# Redesigning a minibinder against UPF0125 protein JAB4_028160

The target was the UPF0125 protein JAB4_028160 from Pseudomonadota.

Target sequence: MAETSMQVQVCHALPDSSFLRTLTVPAGTTIGQAVALSGLLQEMPGIDLAVNMVGIYGKKKPLDTVLHEHDRVEVYRPLQADPKEARRRRASGKPAKG

Starting binder sequence: GVDVNIEADGGQFFFSLNRDKKDKKESYFGQIQKDGDNVIMILASDDNVSKKEQRKLLRKLKKAVKKKRSKKAIKKAMKKVLNQ

In silico complex, binder last:
């Protein structure tokens, strides 16, 4: 008996390039598994799923999120600005509270 | 219609844009990162959108969000561009 399969997409965009691949994967496949199956990590070895956030249609999700038919997994570029600047911005976010 | 999903995280935003036209659906994804006074906008699209159309939309979106700081303001600006 063959397992049920589904079509999903995995994508990653950079300023000058992008990756978009459609996969057929078993039902129950997670975001992390789909990224591994897509070839993205081989084509873009700078991606590290412990660092790069992931999501589905613009909404951030944990790597163990189970995918559904026609989901598009998006692997996001990490903040390339100075990490010190990012930390300062988070710490200073309080002054914007009214 | 037009659909915009956007999420803020740290100094950046993640987004997915969908626009229904008469004969096709357009889907885009990307990020906004701000570097001081500069806006870095990353935009890519599915196979239904030409590179020329993608670059044109990128320019319009970047201009529209350049001075926006909140998720709400950015979402509103993006919806306005997509409805033009």
């Amino acid at each position: 008996m063959a397992e049920t399969s589904m079509q999903v997409q995995v994508c990653h965009a950079l300023p000058d390039s992008s990756f978009l691949r459609t996969l057929t994967v078993p039902a129950g496949t997670t975001i992390g598994q789909a990224v591994a199956l897509s070839g993205l990590l081989q084509e873009m070895p700078g991606i590290d799923l412990a660092v790069n956030m992931v999501g589905i249609y613009g909404k951030k999700k944990p790597l163990d999120t189970v995918l559904h038919e026609h989901d598009r997994v998006e692997v996001y570029r990490p903040l390339q600005a100075d990490p010190k600047e990012a930390r300062r911005r988070r710490a200073s976010g309080k002054p914007a509270k009214g | 219609g037009v659909d915009v999903n956007i999420e803020a995280d740290g100094g950046q935003f993640f987004f997915s844009l969908n626009r229904d036209k008469k004969d096709k659906k357009e889907s885009y994804f990307g990020q906004i990162q701000k570097d001081g006074d500069n806006v870095i906008m990353i935009l890519a699209s599915d196979d239904n959108v030409s590179k020329k159309e993608q670059r044109k939309l990128l320019r319009k979106l970047k201009k529209a969000v350049k001075k926006k700081r909140s998720k709400k303001a950015i979402k509103k600006a993006m919806k306005k561009v997509l409805n033009q």

All structures and effects on binding were computed, not measured, and reflect how a predictive model judged each interface.

## 1. I6Y, Q12L and S16I

The mutant combining I6Y, Q12L and S16I ranked far lower than the starting design, the initial reference. Binder I6 had grazed target G58, Q12 had rested on target L79, and S16 had lain against target Y57 while hydrogen-bonding to target R72. The mutant could not be placed reliably. Isoleucine lacks serine's hydroxyl, a plausible cost, but no single change could be blamed.

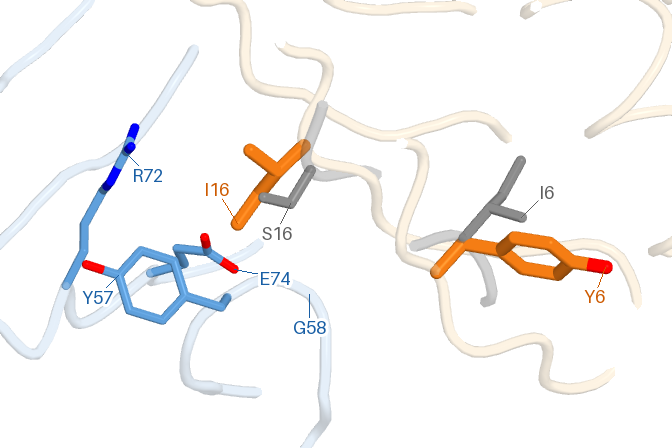
S16I and I6Y near target Y57, G58, R72 and E74, with old side chains gray, new ones orange and target residues blue. Only one of the repeated predictions is pictured each time, with dashes for its possible hydrogen bonds; only those that persist from model to model count as bonds in the text.

## 2. Q31H

Predicted affinity fell with Q31H. From binder strand 3, the glutamine had packed against target Y76 and R77 and hydrogen-bonded to the R77 backbone. With histidine, the binding geometry became uncertain. Its ring can form hydrogen bonds too, but may have lacked the reach and flexibility needed here.

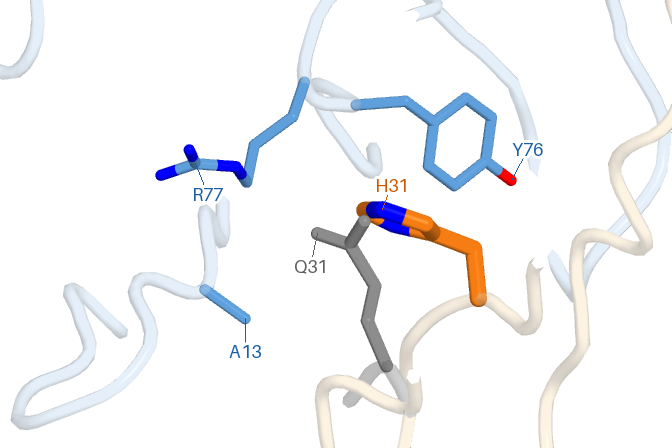
Q31H beside target A13, Y76 and R77.

## 3. I6T

I6T, in binder strand 1, was predicted to be neutral, and the reference stayed. Isoleucine and threonine each only brushed target G58, suggesting that little depended on which of these β-branched side chains was present.

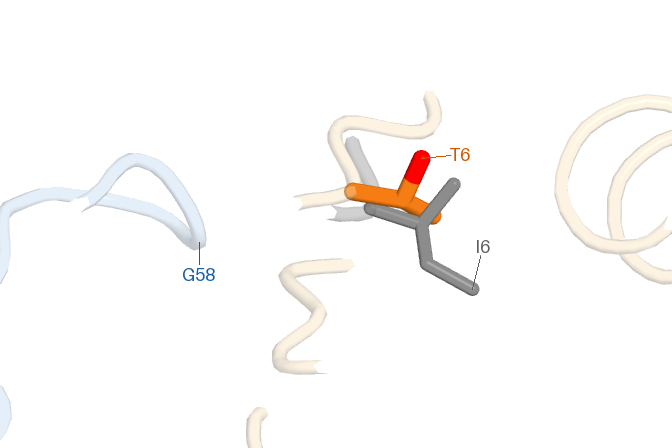
I6T next to target G58.

## 4. Q31I

Q31I was predicted to be severely damaging. No dependable arrangement replaced the glutamine's contacts with target Y76 and R77. An isoleucine side chain cannot hydrogen-bond to the target backbone; together with the histidine result, this suggested a need for both polarity and reach.

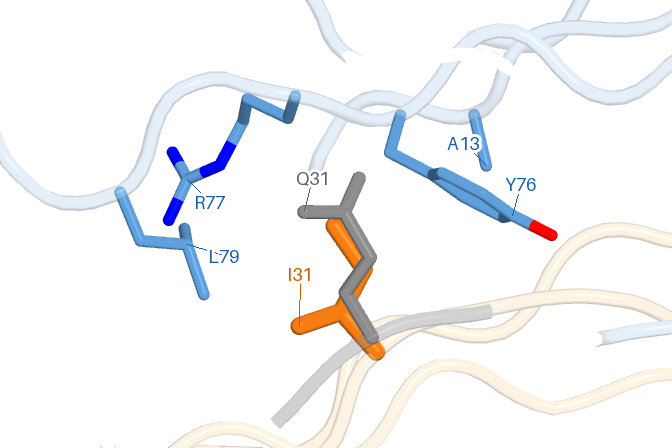
Q31I with target A13, Y76, R77 and L79.

## 5. E7D, D9F and A44Y

Together, E7D, D9F and A44Y had a negative predicted effect. In binder strand 1, E7 had lain against target K60 and hydrogen-bonded to its backbone, while D9 had touched target M53 and formed a salt bridge with K60. Binder A44, in strand 4, had skimmed target A13 and S18. The mutant's placement was unclear. Losing the charge at position 9 or adding aromatic bulk could have hurt, but the changes were confounded.

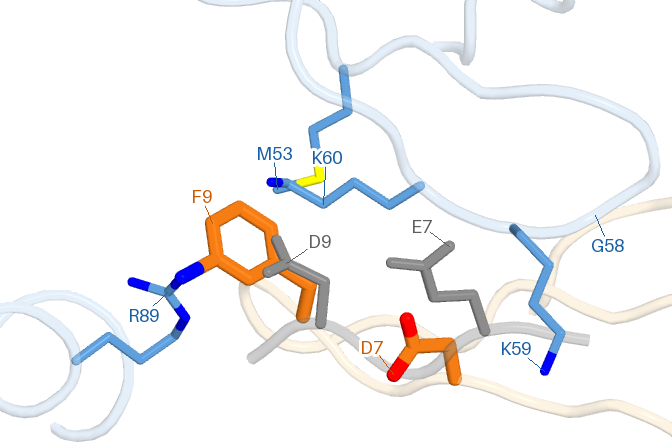
D9F and E7D near target M53, G58, K59 and K60.

## 6. Q12E

The Q12E mutant ranked lower. The glutamine, in binder strand 2, had leaned on target L79, whereas glutamate gave no trustworthy complex. The two are nearly the same shape, so the likely problem was a charge beside a hydrophobic leucine.

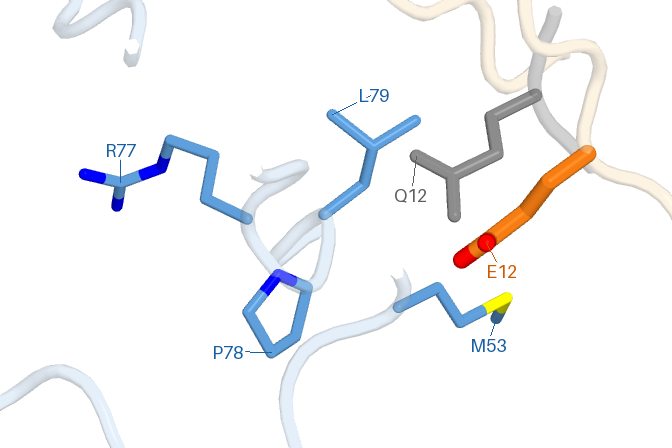
Q12E with target M53, R77, P78 and L79.

## 7. E7D

With E7D alone, predicted affinity rose, and this mutant became the reference. Aspartate kept the hydrogen bond to the target K60 backbone, packed against target K59 instead of K60, and added a backbone-to-backbone hydrogen bond with target G58. The backbone of binder I6 also gained a bond to target K59.

The shorter side chain probably let strand 1 settle closer to this target loop. That apparently outweighed bringing binder K71 near the similarly charged target K59.

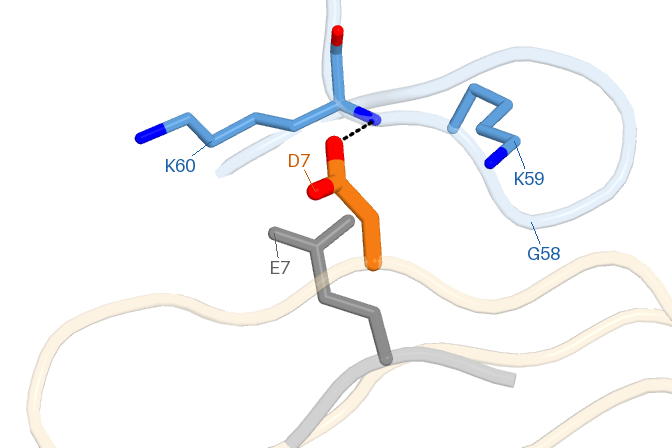
E7D against target G58, K59 and K60.

## 8. D46E

Added to the E7D reference, D46E was predicted to be strongly deleterious. The aspartate, in a binder loop, had made only glancing contact with target L20, and the mutant could not be positioned with confidence. So faint a contact did not explain so large a drop.

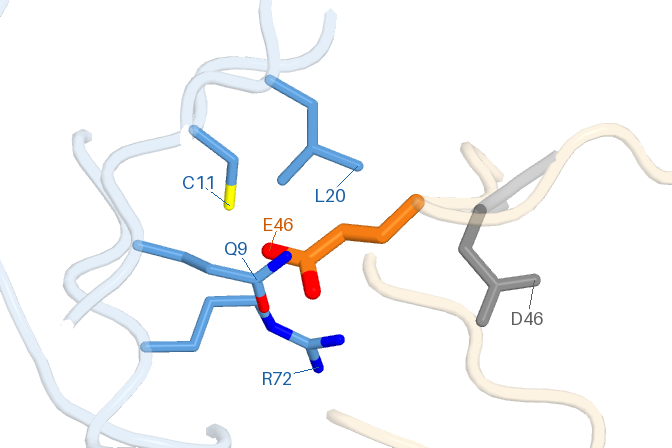
D46E, laid onto the earlier design's pose, near target Q9, C11, L20 and R72.

## 9. I42S

I42S lowered predicted affinity. From binder strand 4, isoleucine had covered target A13, L14, P15 and R77. Serine still touched A13 and L14 and hydrogen-bonded to R77, but no longer packed against P15. Binder I6 also lost its backbone bond to target K59, although binder K71 was no longer close to that lysine. The new polar contact seemed a poor trade for hydrophobic coverage.

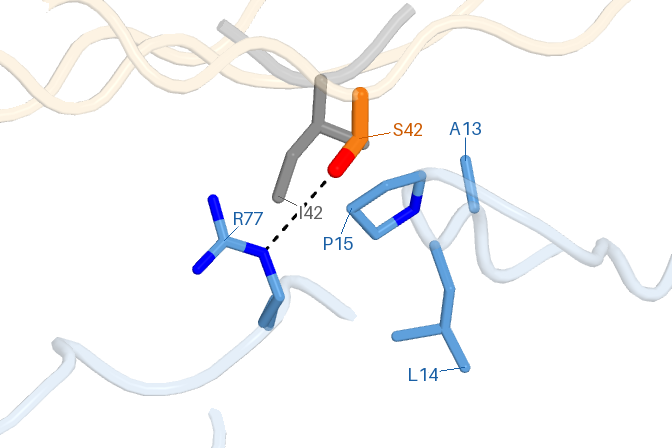
I42S among target A13, L14, P15 and R77.

## 10. F29M

Predicted affinity fell sharply with F29M. The ring, on binder strand 3, had sat against target C11, A13 and R72, and methionine left the docking unresolved. Although hydrophobic, a flexible chain probably could not reproduce that broad, flat contact with the target's strands.

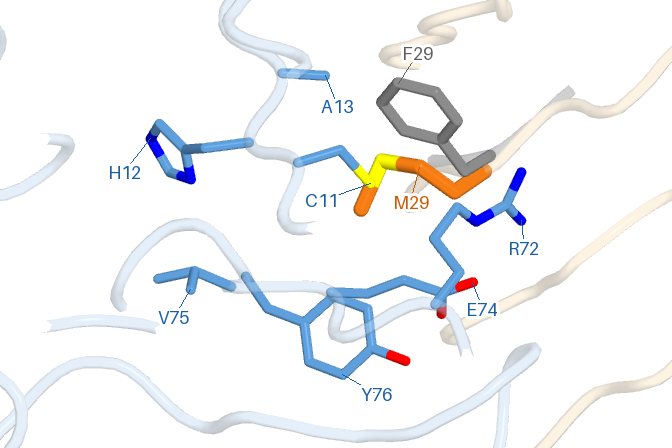
F29M facing target C11, A13, R72, E74 and their neighbours.

## 11. N5M

N5M was predicted to be tolerated, but brought no clear gain and was not kept. In binder strand 1, asparagine had lightly touched target Y57, G58 and K59. Methionine made fuller contact with K59, which apparently added little.

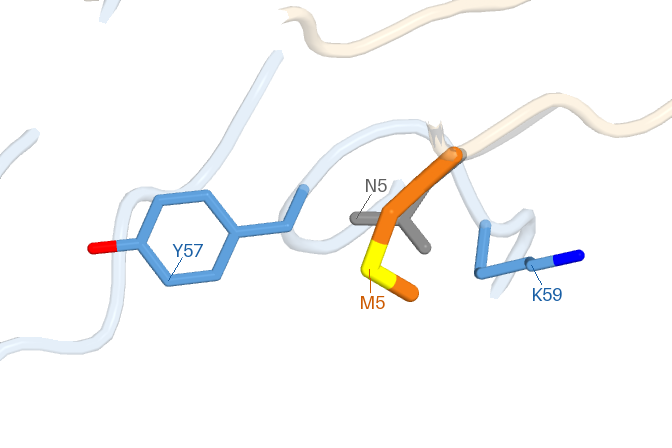
N5M beside target Y57 and K59.

## 12. Q31H

Q31H, now on the E7D background, ranked far lower than the reference. The glutamine had still packed against target Y76 and R77 and bonded to the R77 backbone, and histidine again yielded no reliable complex. The added strand 1 contacts evidently could not compensate.

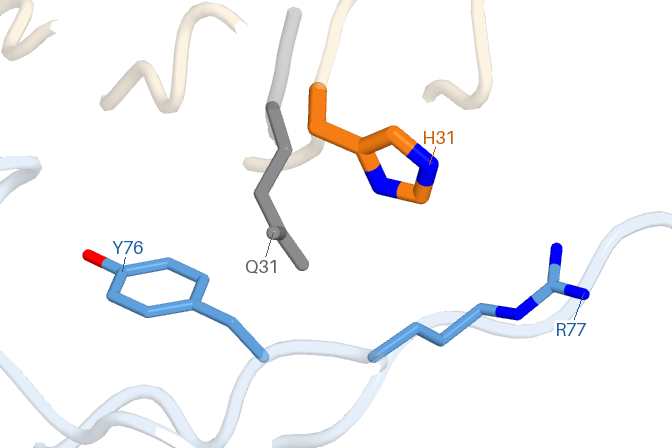
Q31H next to target Y76 and R77.

## 13. F13Y, D46E and L58Q

The predicted effect of F13Y, D46E and L58Q together was strongly positive, and all three entered the reference. Where binder D46 had scarcely reached target L20, E46 packed against it and formed a salt bridge with target R72, as glutamate's extra length might allow. Binder positions 13 (strand 2) and 58 (helix 1) made no persistent target contact before or after.

Yet D46E alone had ranked far lower on the same background in mutant 8. One or both companion changes may have adjusted the binder so that glutamate became useful, but the contacts did not show how. The gain belonged to the combination.

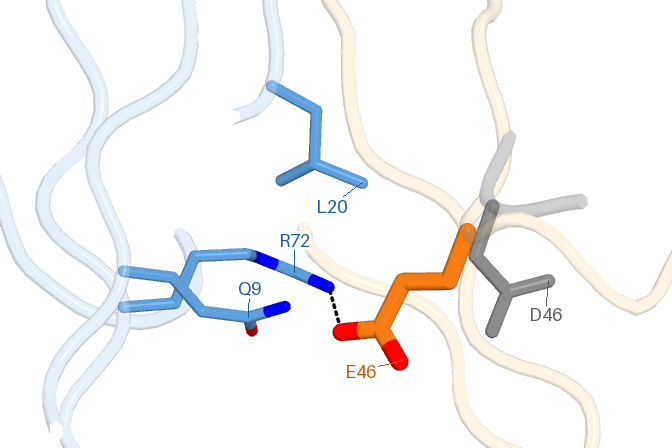
D46E with target Q9, L20 and R72.

## 14. L17F

L17F was predicted to be beneficial and was carried forward. Neither side chain at this position in binder strand 2 consistently touched the target. Elsewhere, binder N5 gained a hydrogen bond to the target Y57 backbone, and binder K71 no longer sat near target K59. The effect was presumably indirect, perhaps through repacking within the binder.

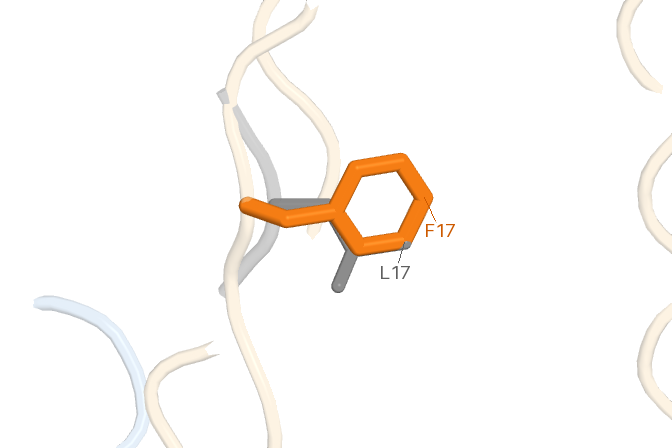
L17F, with no target residue close enough to be drawn.

## 15. S16E

S16E caused a large fall in predicted affinity. Glutamate kept the contact with target Y57 and replaced serine's hydrogen bond to target R72 with a salt bridge. However, binder S27 and the backbone of binder Y28 lost their bonds to that arginine, and binder N5 lost its bond to target Y57. The longer side chain probably disrupted a network worth more than the new charge pair.

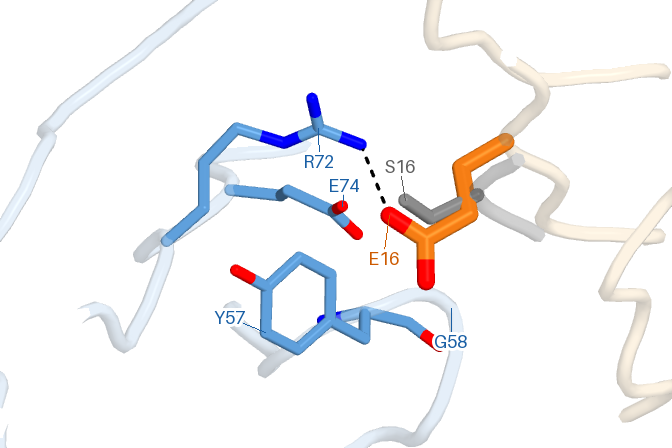
S16E near target Y57, G58, R72 and E74.

## 16. F15S

The F15S mutant ranked much lower. Both residues, in binder strand 2, only grazed target G58, but the binder shifted. Its I6 lost the backbone bond to target K59, and its D7 lost both the backbone bond with target G58 and the packing against K59. The ring may have braced strand 1 against this loop.

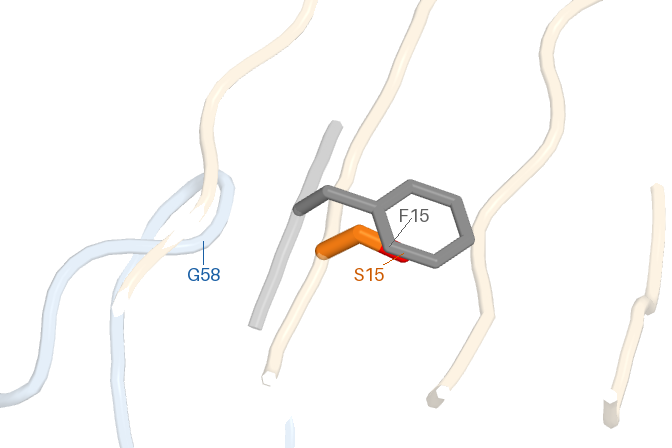
F15S beside target G58.

## 17. G11L

Predicted affinity was essentially unchanged by G11L, so the reference stood. Leucine in this binder loop rested on target L79, which glycine had hardly touched. With binder Q12 and Q33 already against L79, further coverage may have been redundant.

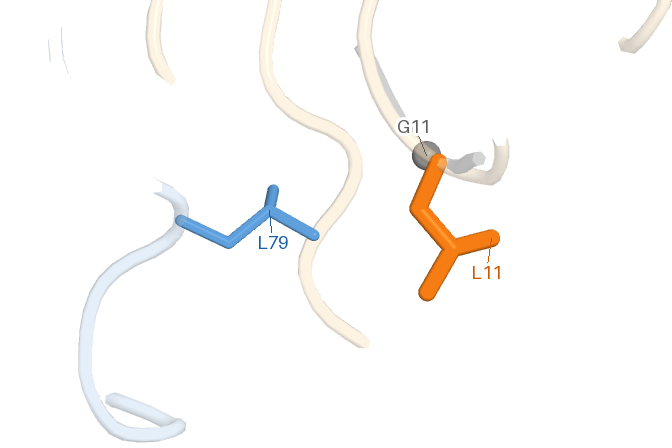
G11L next to target L79.

## 18. F29L

F29L was predicted to be highly damaging. Phenylalanine had covered target C11, A13 and R72, while leucine produced no convincing binding mode. As with methionine, hydrophobicity without the ring's size and flatness seemed insufficient.

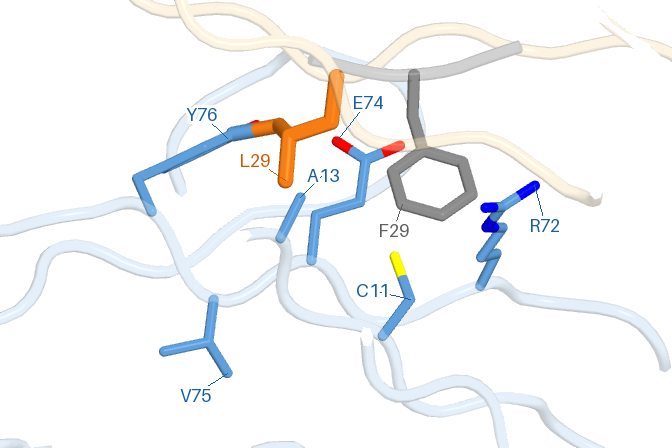
F29L facing target C11, A13, R72, E74, V75 and Y76.

## The resulting design and what the target wants

The best design was mutant 14, which carried E7D, F13Y, L17F, D46E and L58Q. It ranked far higher than the start, with a confidently predicted interface.

Final binder sequence: GVDVNIDADGGQYFFSFNRDKKDKKESYFGQIQKDGDNVIMILASEDNVSKKEQRKLQRKLKKAVKKKRSKKAIKKAMKKVLNQ

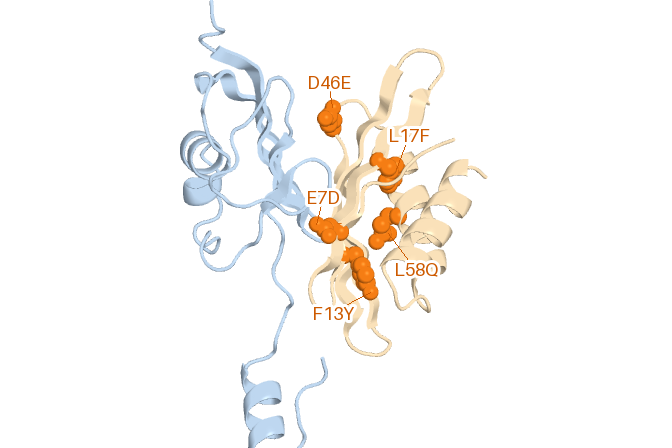
The whole final complex, with the target pale blue, the binder pale orange and side chains that differ from the start as orange spheres.

Along the target's Y57–K60 loop, the predictions favored hydrogen bonding from binder positions 5 to 8, largely through backbone atoms, with a short aspartate at 7. Binder D9 paired with target K60, and binder F14 covered target M53, K60 and Y76, though neither was tested alone.

Around target R72, they favored an aromatic ring at binder position 29 and a small hydroxyl side chain at 16, preserving the hydrogen bonds from binder S27 and Y28. Binder E46 added a salt bridge there, but was favored only alongside F13Y and L58Q.

Toward target Y76–L79, the preferred binder residues were glutamine at 31, reaching the target backbone, and uncharged glutamine at 12; binder Q33 added further hydrogen bonds. Hydrophobic isoleucine at binder position 42 suited the neighbouring target patch of A13–P15. Phenylalanines at binder positions 15 and 17 appeared to support the interface indirectly.

The predictions argued against replacing binder F29 or Q31, shrinking F15 or I42 to serine, or placing glutamate at 12 or 16. Extra hydrophobic contact at 5 or 11 gained little, and a new polar contact was not favored when it came at the cost of established packing or hydrogen bonds.